# Changing a nanobody at its interface with a helix-turn-helix protein

The target is a helix-turn-helix domain-containing protein from Eubacteriales.

Target sequence: MIDMISFRELLINAKNGDEKALMEMFDLFRPMIENASRSANRKDEDLHDIIVMAFIQAISKFPIDKP

Starting nanobody, numbered sequentially along the chain: QVQLVESGGGVVQPGRSLRLSCAASGFTLSIVNMGWYRQAPGKQRELVASINGASDIINYADSVKGRFTISRDNSKNTMYLQMNSLKPEDTAVYYCATKQVNPRTLRVIDHWGQGTQVTVSS

In silico complex, binder last:
């Protein structure tokens, strides 16, 4: 189980474009992303790309604890 | 493909200011980070400043803190570097760079501009 300090560091690195951090963030949310990527109860590759891009933008916009 | 065009370089006296611009064109979705790098003759390329997509994570090299300011205008896909109080040691070719995520593979692709010369001398 990742703790909140480790999640914060992961989030910061992902927001900066760190490839490993992005993959770890994706892995944490993979079930949600895969479920959202279905159309007519099957996997839709174009929808999957759209959902993943939305996820990347959501990571970028997600607030970190700013002073 | 992402294409990056830098502008704003030149020759200036110490203490003066310059503003660099980097316009990104092509497929710019999933650009997650942009930055300015510089390379002086005989030295390795170094990070000067970087800014993420939401502009809430900004980094500066220690040598430019307090003098340089990075910013973005997302409506124009353009990044800026305001360089104040320029010193001769700031003389270098300045490169714009971006990090773009491929949504299919999650690999991060770096894109580089051609560079713009900044010369600070009396």
């Amino acid at each position: 189980m990742i703790d909140m300090i480790s999640f914060r560091e992961l989030l910061i690195n992902a927001k900066n474009g760190d490839e490993k951090a992005l993959m770890e963030m994706f892995d944490l949310f993979r079930p949600m992303i895969e479920n959202a990527s279905r159309s007519a109860n099957r996997k839709d590759e174009d929808l999957h790309d759209i959902i993943v891009m939305a996820f990347i933008q959501a990571i970028s916009k997600f607030p970190i604890d700013k002073p | 493909q992402v294409q990056l065009v830098e502008s704003g370089g030149g020759v200036v006296q110490p203490g003066r200011s310059l503003r660099l611009s980097c316009a990104a064109s092509g497929f710019t979705l999933s650009i997650v980070n942009m930055g300015w790098y510089r390379q002086a003759p005989g030295k390795q390329r170094e990070l000067v400043a970087s800014i993420n997509g939401a502009s809430d994570i900004i980094n500066y090299a220690d040598s430019v803190k307090g003098r340089f300011t990075i910013s973005r205008d997302n409506s124009k896909n353009t990044m800026y570097l305001q360089m104040n109080s320029l010193k001769p040691e700031d003389t270098a070719v300045y490169y714009c760079a971006t990090k773009q995520v491929n949504p299919r593979t999650l690999r991060v692709i770096d894109h580089w501009g051609q560079g713009t010369q900044v010369t600070v001398s009396s």

All structures and shifts in binding here are computed predictions, not measurements.

## 1. Ser30→Asn

Ser30, in the nanobody's CDR1 loop, rests against the target's Met53. Where does the Ser30→Asn variant land relative to the starting design?

Prediction: On par. Asn30 reaches the target's Ile56 as well as Met53, but the nanobody's Ala54 loses its backbone hydrogen bond to target Ser60. Gains and losses may cancel, and the starting sequence remains the working design.

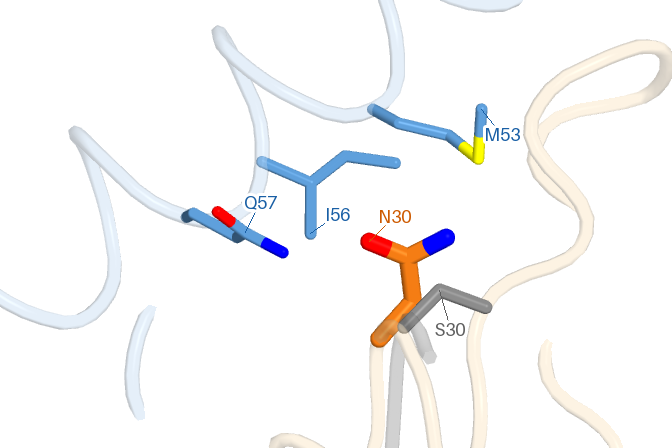
Ser30→Asn, with the old side chain in gray, the new one in orange, and target Met53, Ile56 and Gln57 in blue. In every panel, a dashed line is a polar contact in that particular model; only those that persist from model to model count as bonds in the text.

## 2. Arg104→Leu

Arg104, in CDR3, forms a salt bridge with the target's Asp49. If Arg104→Leu were made, would binding suffer?

Prediction: Yes, binding is expected to suffer. The variant cannot be placed reliably on the target. Leucine has no charge to offer an aspartate, so the missing salt bridge is the likely cause. Arg104 stays.

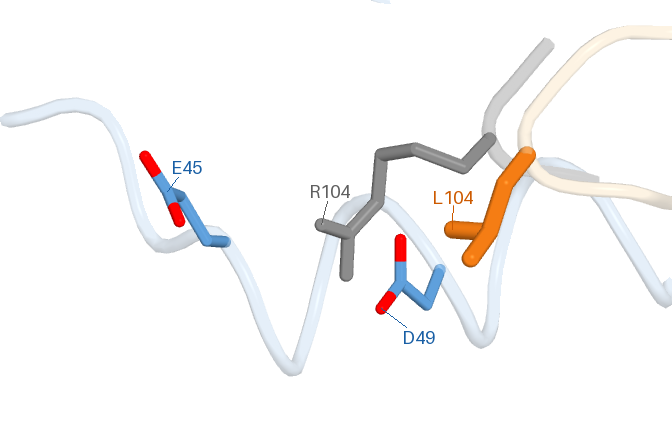
Arg104→Leu beside target Glu45 and Asp49.

## 3. Leu29→Ser/Val32→Pro

In CDR1, Leu29 leans on the target's Met53 and Val32 on its Gly17. Does Leu29→Ser/Val32→Pro hurt or help binding?

Prediction: It hurts modelled binding, and neither change is kept. No dependable picture of the complex emerges. Serine gives up nonpolar surface and proline restricts the loop's backbone, but this variant alone cannot separate those effects.

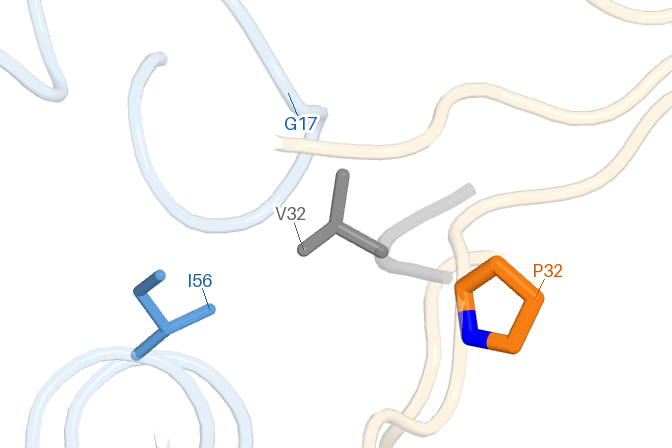
Val32→Pro, laid onto the earlier design's pose, with target Gly17 and Ile56.

## 4. Val108→Lys

Val108, in CDR3, lies against the target's Glu19 and hydrogen bonds to it through the backbone. Does Val108→Lys damage binding?

Prediction: It does, and predicted binding suffers badly. Lysine beside glutamate looks attractive on paper, yet the variant settles into no convincing position. The site may need a compact, nonpolar side chain, especially as the nanobody's Arg107 already pairs with Glu19. Valine stays.

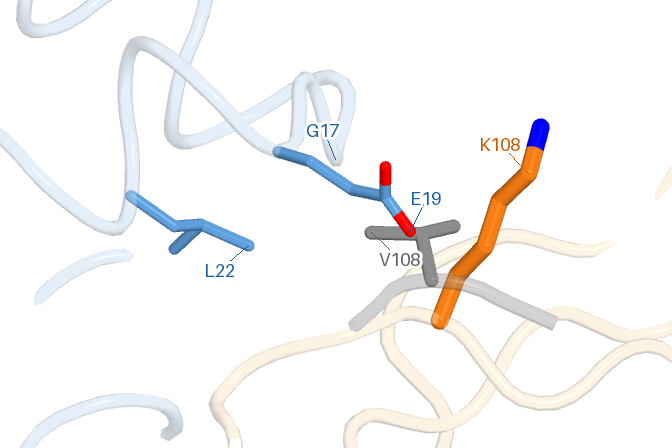
Val108→Lys among target Gly17, Glu19 and Leu22.

## 5. Leu29→Tyr/Thr105→Ile

The nanobody's Leu29 contacts target Met53, while Thr105 in CDR3 only grazes target Met23. How would Leu29→Tyr/Thr105→Ile change the interaction?

Prediction: It would weaken the computed interaction, so the pair is dropped. The bound arrangement is too uncertain to show new contacts. Both replacements add bulk and might crowd the interface, though neither can be singled out.

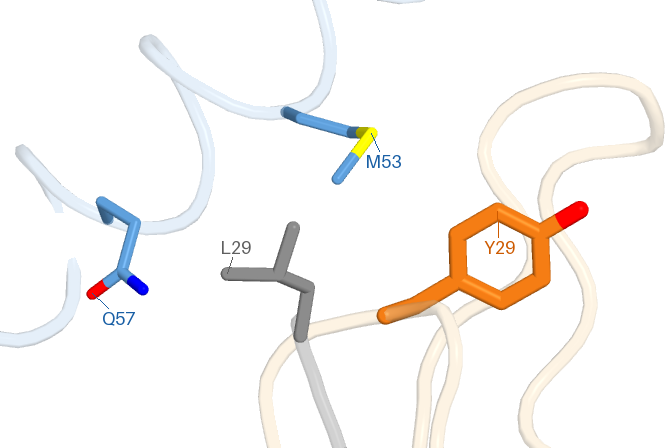
Leu29→Tyr near target Met53 and Gln57.

## 6. Val108→Ile

The nanobody's Val108 meets target Glu19 through both packing and a backbone hydrogen bond. Would the Val108→Ile variant bind more weakly than the working design, or more strongly?

Prediction: Probably neither, as predicted binding is roughly equal. Ile108 still presses against Glu19 but loses the hydrogen bond, while the nanobody's Leu29 gains a backbone hydrogen bond to target Gln57. Isoleucine is branched and nonpolar like valine, which may explain the tolerance. The working design keeps valine.

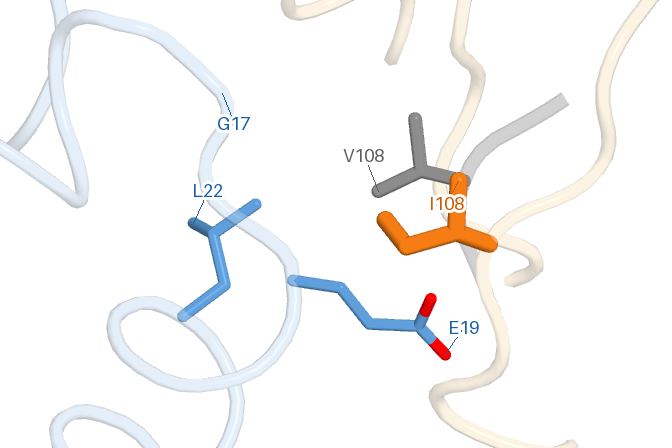
Val108→Ile with target Gly17, Glu19 and Leu22.

## 7. Leu29→Ser

This change shortens the nanobody's Leu29, which sits against target Met53. Where does the Leu29→Ser variant land relative to the working design?

Prediction: About level, and the change is not adopted. Ser29 hardly reaches Met53, so the leucine contact appears dispensable. That points to proline, alone or in combination, as the likelier problem in variant 3.

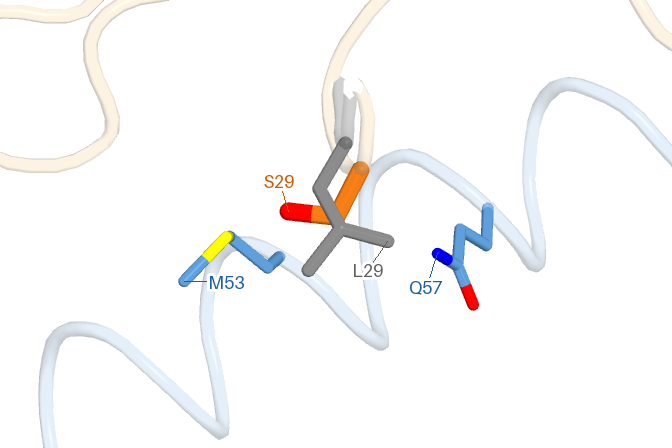
Leu29→Ser next to target Met53 and Gln57.

## 8. Leu106→Lys

Leu106, in CDR3, covers a nonpolar patch formed by the target's Met23 and Phe26. If Leu106→Lys were made, would binding suffer?

Prediction: No, predicted binding actually improves, and Lys106 joins the working design. It touches the same target residues, and the nanobody's Arg104 adds packing against target Asp49. Lysine's long hydrocarbon stem may cover the patch while its charged tip stays in water, although the contacts do not fully explain the gain.

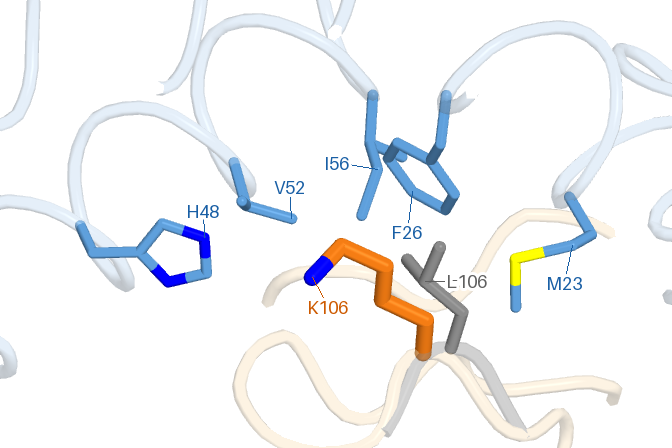
Leu106→Lys with target Met23, Phe26, His48, Val52 and Ile56.

## 9. Asn59→Ser

Asn59, in CDR2, makes only glancing contact with the target's Asn16. Does Asn59→Ser hurt or help binding?

Prediction: Neither, as modelled. Ser59 has no consistent contact with the target, while the nanobody's Asn33 picks up a hydrogen bond to Asn16. There seems to be little to lose at this position. Asn59 remains.

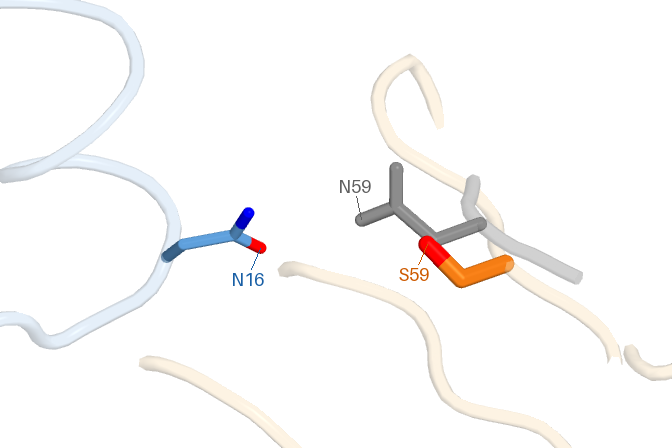
Asn59→Ser beside target Asn16.

## 10. Ser30→Asn

With Lys106 in place, the nanobody's Ser30 just brushes target Ile56 and Gln57. Does Ser30→Asn damage binding in this setting?

Prediction: It doesn't, and computed binding is stable. The longer Asn30 reaches target Met53, but that contact apparently adds too little to matter. The working design is unchanged.

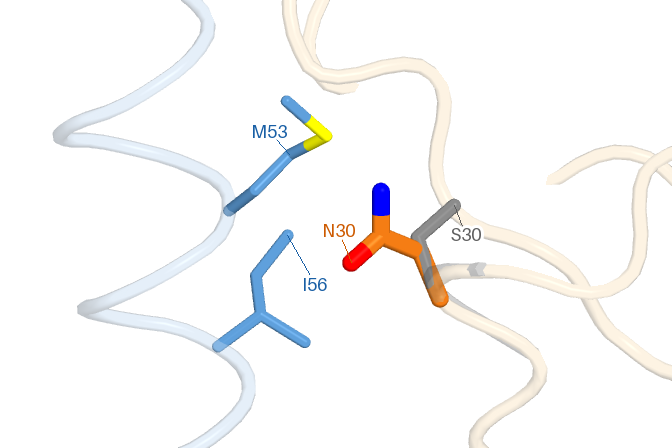
Ser30→Asn with target Met53 and Ile56.

## 11. Gly53→Ser/Lys106→Met

The nanobody's Gly53, in CDR2, skims target Ser60, and its Lys106 lies across target Met23 and Phe26. How would Gly53→Ser/Lys106→Met change the interaction?

Prediction: It likely wouldn't change the modelled binding. Ser53 hydrogen bonds to Ser60, and Met106 extends its contacts to target Leu22. However, the nanobody's Ala54 loses its backbone bond to Ser60, and its Val32 eases off target Gly17. These trades may balance out, and the pair is not kept.

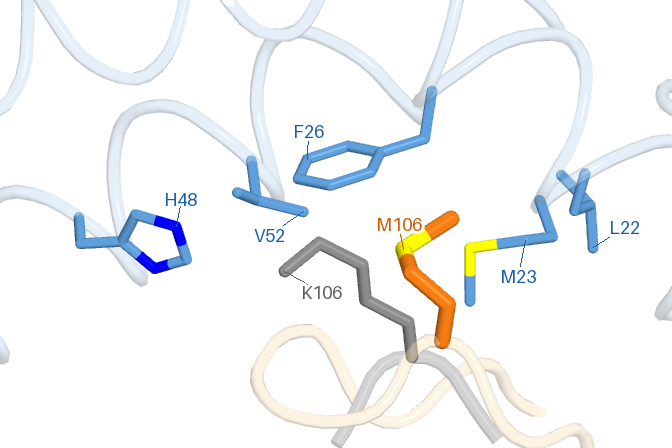
Lys106→Met among target Leu22, Met23, Phe26, His48 and Val52.

## 12. Gly53→Arg/Lys106→Leu

The same nanobody positions change again: Gly53, close to target Ser60, and Lys106, on target Met23 and Phe26. Would the Gly53→Arg/Lys106→Leu variant bind more weakly than the working design, or more strongly?

Prediction: More weakly, most likely, and the modelled complex is too uncertain to read. Returning to leucine undoes an earlier gain, and arginine may be too large for the glycine's place. Their shares of the loss are unknown, and both are discarded.

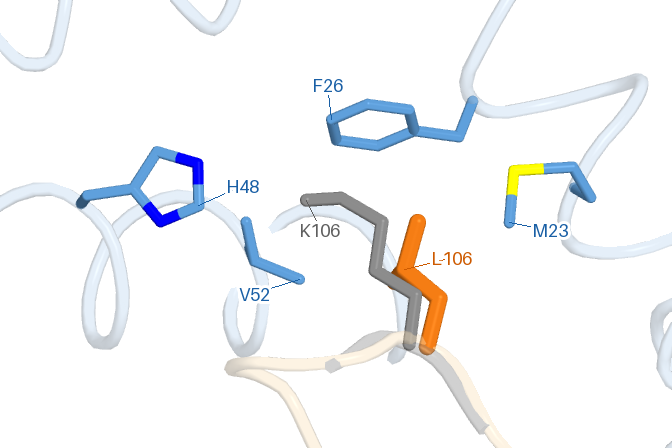
Lys106→Leu with target Met23, Phe26, His48 and Val52.

## 13. Gly53→Ser/Ala54→Gly

In CDR2, Gly53 lightly touches the target's Ser60, while Ala54 hydrogen bonds to it through the backbone. Where does the Gly53→Ser/Ala54→Gly variant land relative to the working design?

Prediction: Above it, and both changes carry forward. Ser53 and Gly54 only graze Ser60, and the nanobody's Val32 loses its packing against target Gly17, so the contacts do not explain the improvement. Shifting the flexible glycine along by one position might let the loop turn more comfortably.

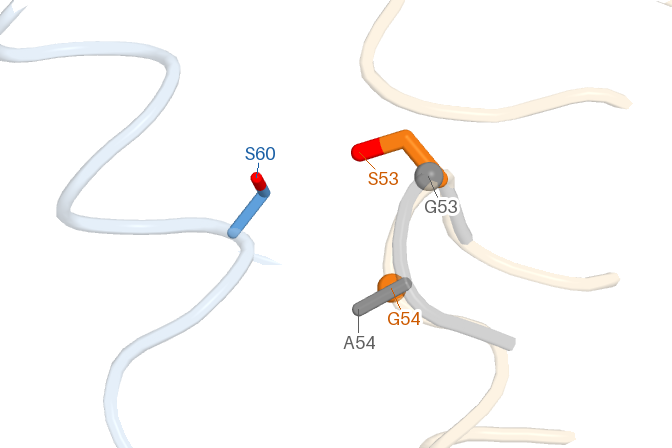
Gly53→Ser/Ala54→Gly beside target Ser60.

## 14. Ser30→Asn/Asn52→Thr

The nanobody's Ser30 now makes faint contact with target Met53 and Ile56, as does Asn52, in CDR2, with target Lys15. If Ser30→Asn/Asn52→Thr were made, would binding suffer?

Prediction: No, binding is expected to improve, and this becomes the working design. Asn30 settles against Met53 and Ile56, and Thr52 against target Lys15 and Asn16. The nanobody's Asp56 also gains packing with Lys15, though some contacts fade, including its Phe27 against target Met53. Ser30→Asn alone is neutral in variants 1 and 10, which hints at a role for Thr52 without ruling out a joint effect.

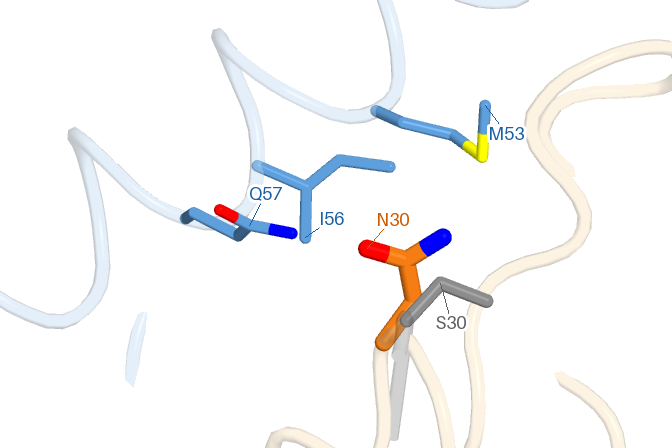
Ser30→Asn near target Met53, Ile56 and Gln57.

## 15. Thr52→Asn/Val108→Ser

The nanobody's Thr52 fits against target Lys15 and Asn16, and its Val108 against target Glu19. Does Thr52→Asn/Val108→Ser hurt or help binding?

Prediction: It hurts predicted binding severely, and the pair is rejected. Asn52 scarcely reaches Lys15 and Asn16, and the nanobody's Asn33 and Asp56 lose packing there too. Ser108 keeps valine's contacts and even adds a hydrogen bond to Glu19. That bond apparently cannot offset looser packing around position 52, lost nonpolar surface at 108, or both.

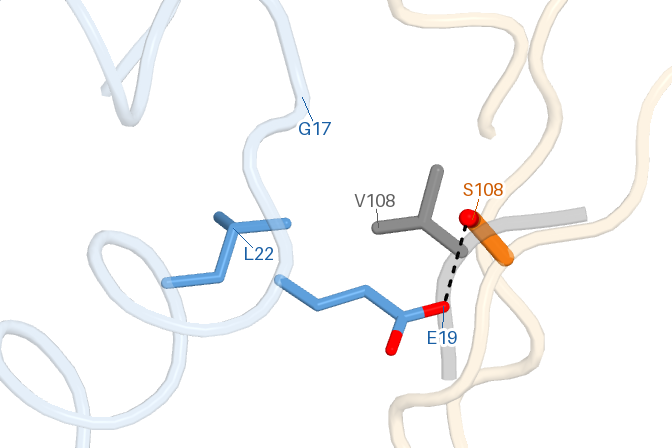
Val108→Ser with target Gly17, Glu19 and Leu22.

## 16. Thr52→Glu

Here the nanobody's Thr52, nestled against target Lys15 and Asn16, changes alone. How would Thr52→Glu alter the interaction?

Prediction: It would greatly weaken the computed interaction, leaving no trustworthy bound structure. Glutamate could in principle pair with Lys15, but the nanobody's Asp56 already does. A longer, charged side chain may fit poorly here or repel that aspartate. Thr52 stays.

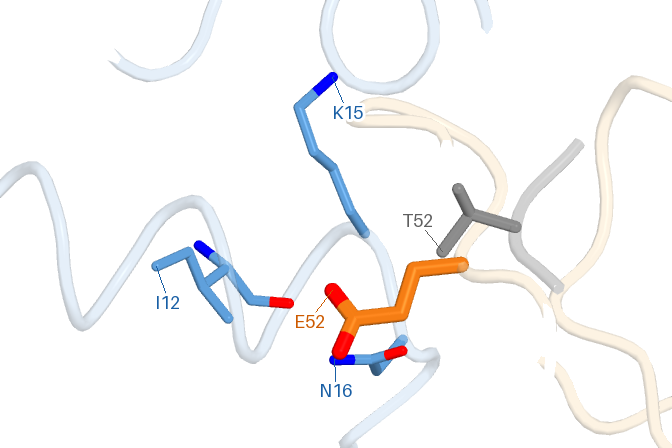
Thr52→Glu, laid onto the earlier design's pose, with target Ile12, Lys15 and Asn16.

## 17. Asn33→Thr

Asn33, in CDR1, rests on the target's Asn16 and hydrogen bonds to both its side chain and its backbone. Does Asn33→Thr damage binding?

Prediction: It doesn't, and modelled binding holds steady. Thr33 keeps the packing without the hydrogen bonds. Those bonds may bring little net benefit, since polar groups give up bonds to water to form them. The working design retains Asn33.

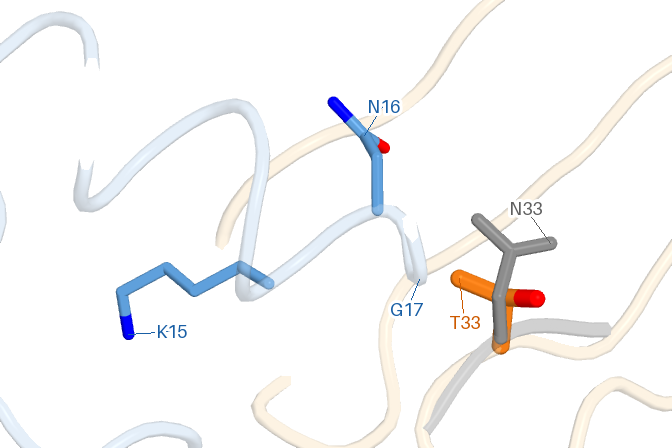
Asn33→Thr beside target Lys15, Asn16 and Gly17.

## 18. Asn30→Leu/Val32→Ala

In CDR1, Asn30 contacts target Met53 and Ile56, while Val32 brushes target Lys15, Gly17, Ile56 and Ser60. Would the Asn30→Leu/Val32→Ala variant bind more weakly than the working design, or more strongly?

Prediction: Much weaker binding is expected, so neither change is kept. Leu30 holds on to Met53 but loses Ile56, which the nanobody's Ile31 now meets, and Ala32 has no lasting target contact. Valine's light touches may add up to useful space filling, but either change could be responsible.

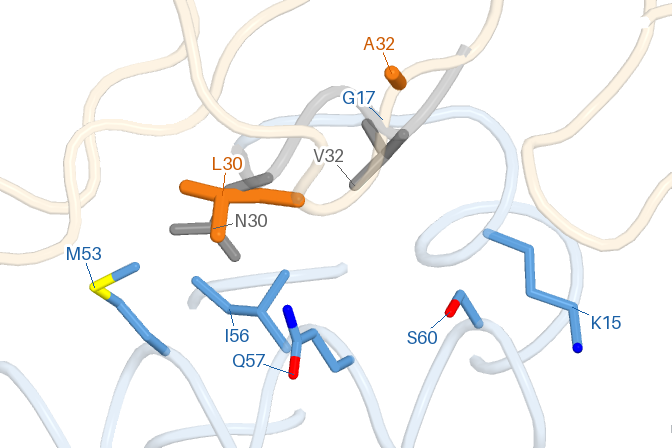
Asn30→Leu/Val32→Ala with target Lys15, Gly17, Met53, Ile56, Gln57 and Ser60.

## The resulting design

The best design is variant 14, which carries Ser30→Asn/Asn52→Thr/Gly53→Ser/Ala54→Gly/Leu106→Lys. Its predicted binding is far better than that of the starting nanobody, and its interface is modelled with moderate confidence.

Final sequence: QVQLVESGGGVVQPGRSLRLSCAASGFTLNIVNMGWYRQAPGKQRELVASITSGSDIINYADSVKGRFTISRDNSKNTMYLQMNSLKPEDTAVYYCATKQVNPRTKRVIDHWGQGTQVTVSS

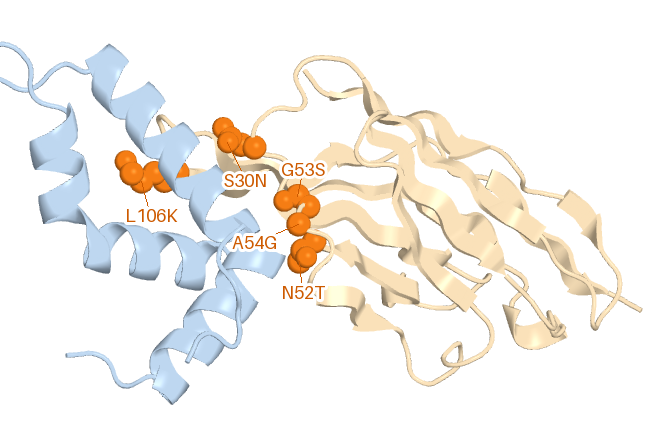
The whole final complex, with the target in pale blue, the nanobody in pale orange, and side chains that differ from the start as orange spheres.

## What this target wants from a binder

In CDR3, the predictions favor positive charges that meet the target's acidic residues, with nonpolar packing alongside. Arg104 pairs with target Asp49 and fares worse as leucine. Arg107 pairs with target Glu19, while Val101 and Pro103 cover target Val52, Met53 and Ile56, though no variant tests these three nanobody positions. Position 106, over target Met23 and Phe26, prefers lysine to leucine and may accept the similarly long methionine. Position 108 favors branched, nonpolar valine or isoleucine.

In CDR2, the predictions favor small residues: threonine at 52 against target Lys15 and Asn16, and the Ser53 and Gly54 pair near target Ser60. The nanobody's Asp56 supplies a salt bridge to Lys15, and its Ile57 rests against target Ile12, Lys15 and Ile64. In CDR1, the favored design has Asn30 and Val32. The nanobody tolerates serine at 29 or 59 and threonine at 33.

The predictions argue against lysine at nanobody position 108 and glutamate at 52, even though each has an opposite charge nearby on the target. They also suggest caution with tyrosine at 29, leucine at 30, proline or alanine at 32, arginine at 53, isoleucine at 105 and serine at 108, although each of these appears only alongside another change.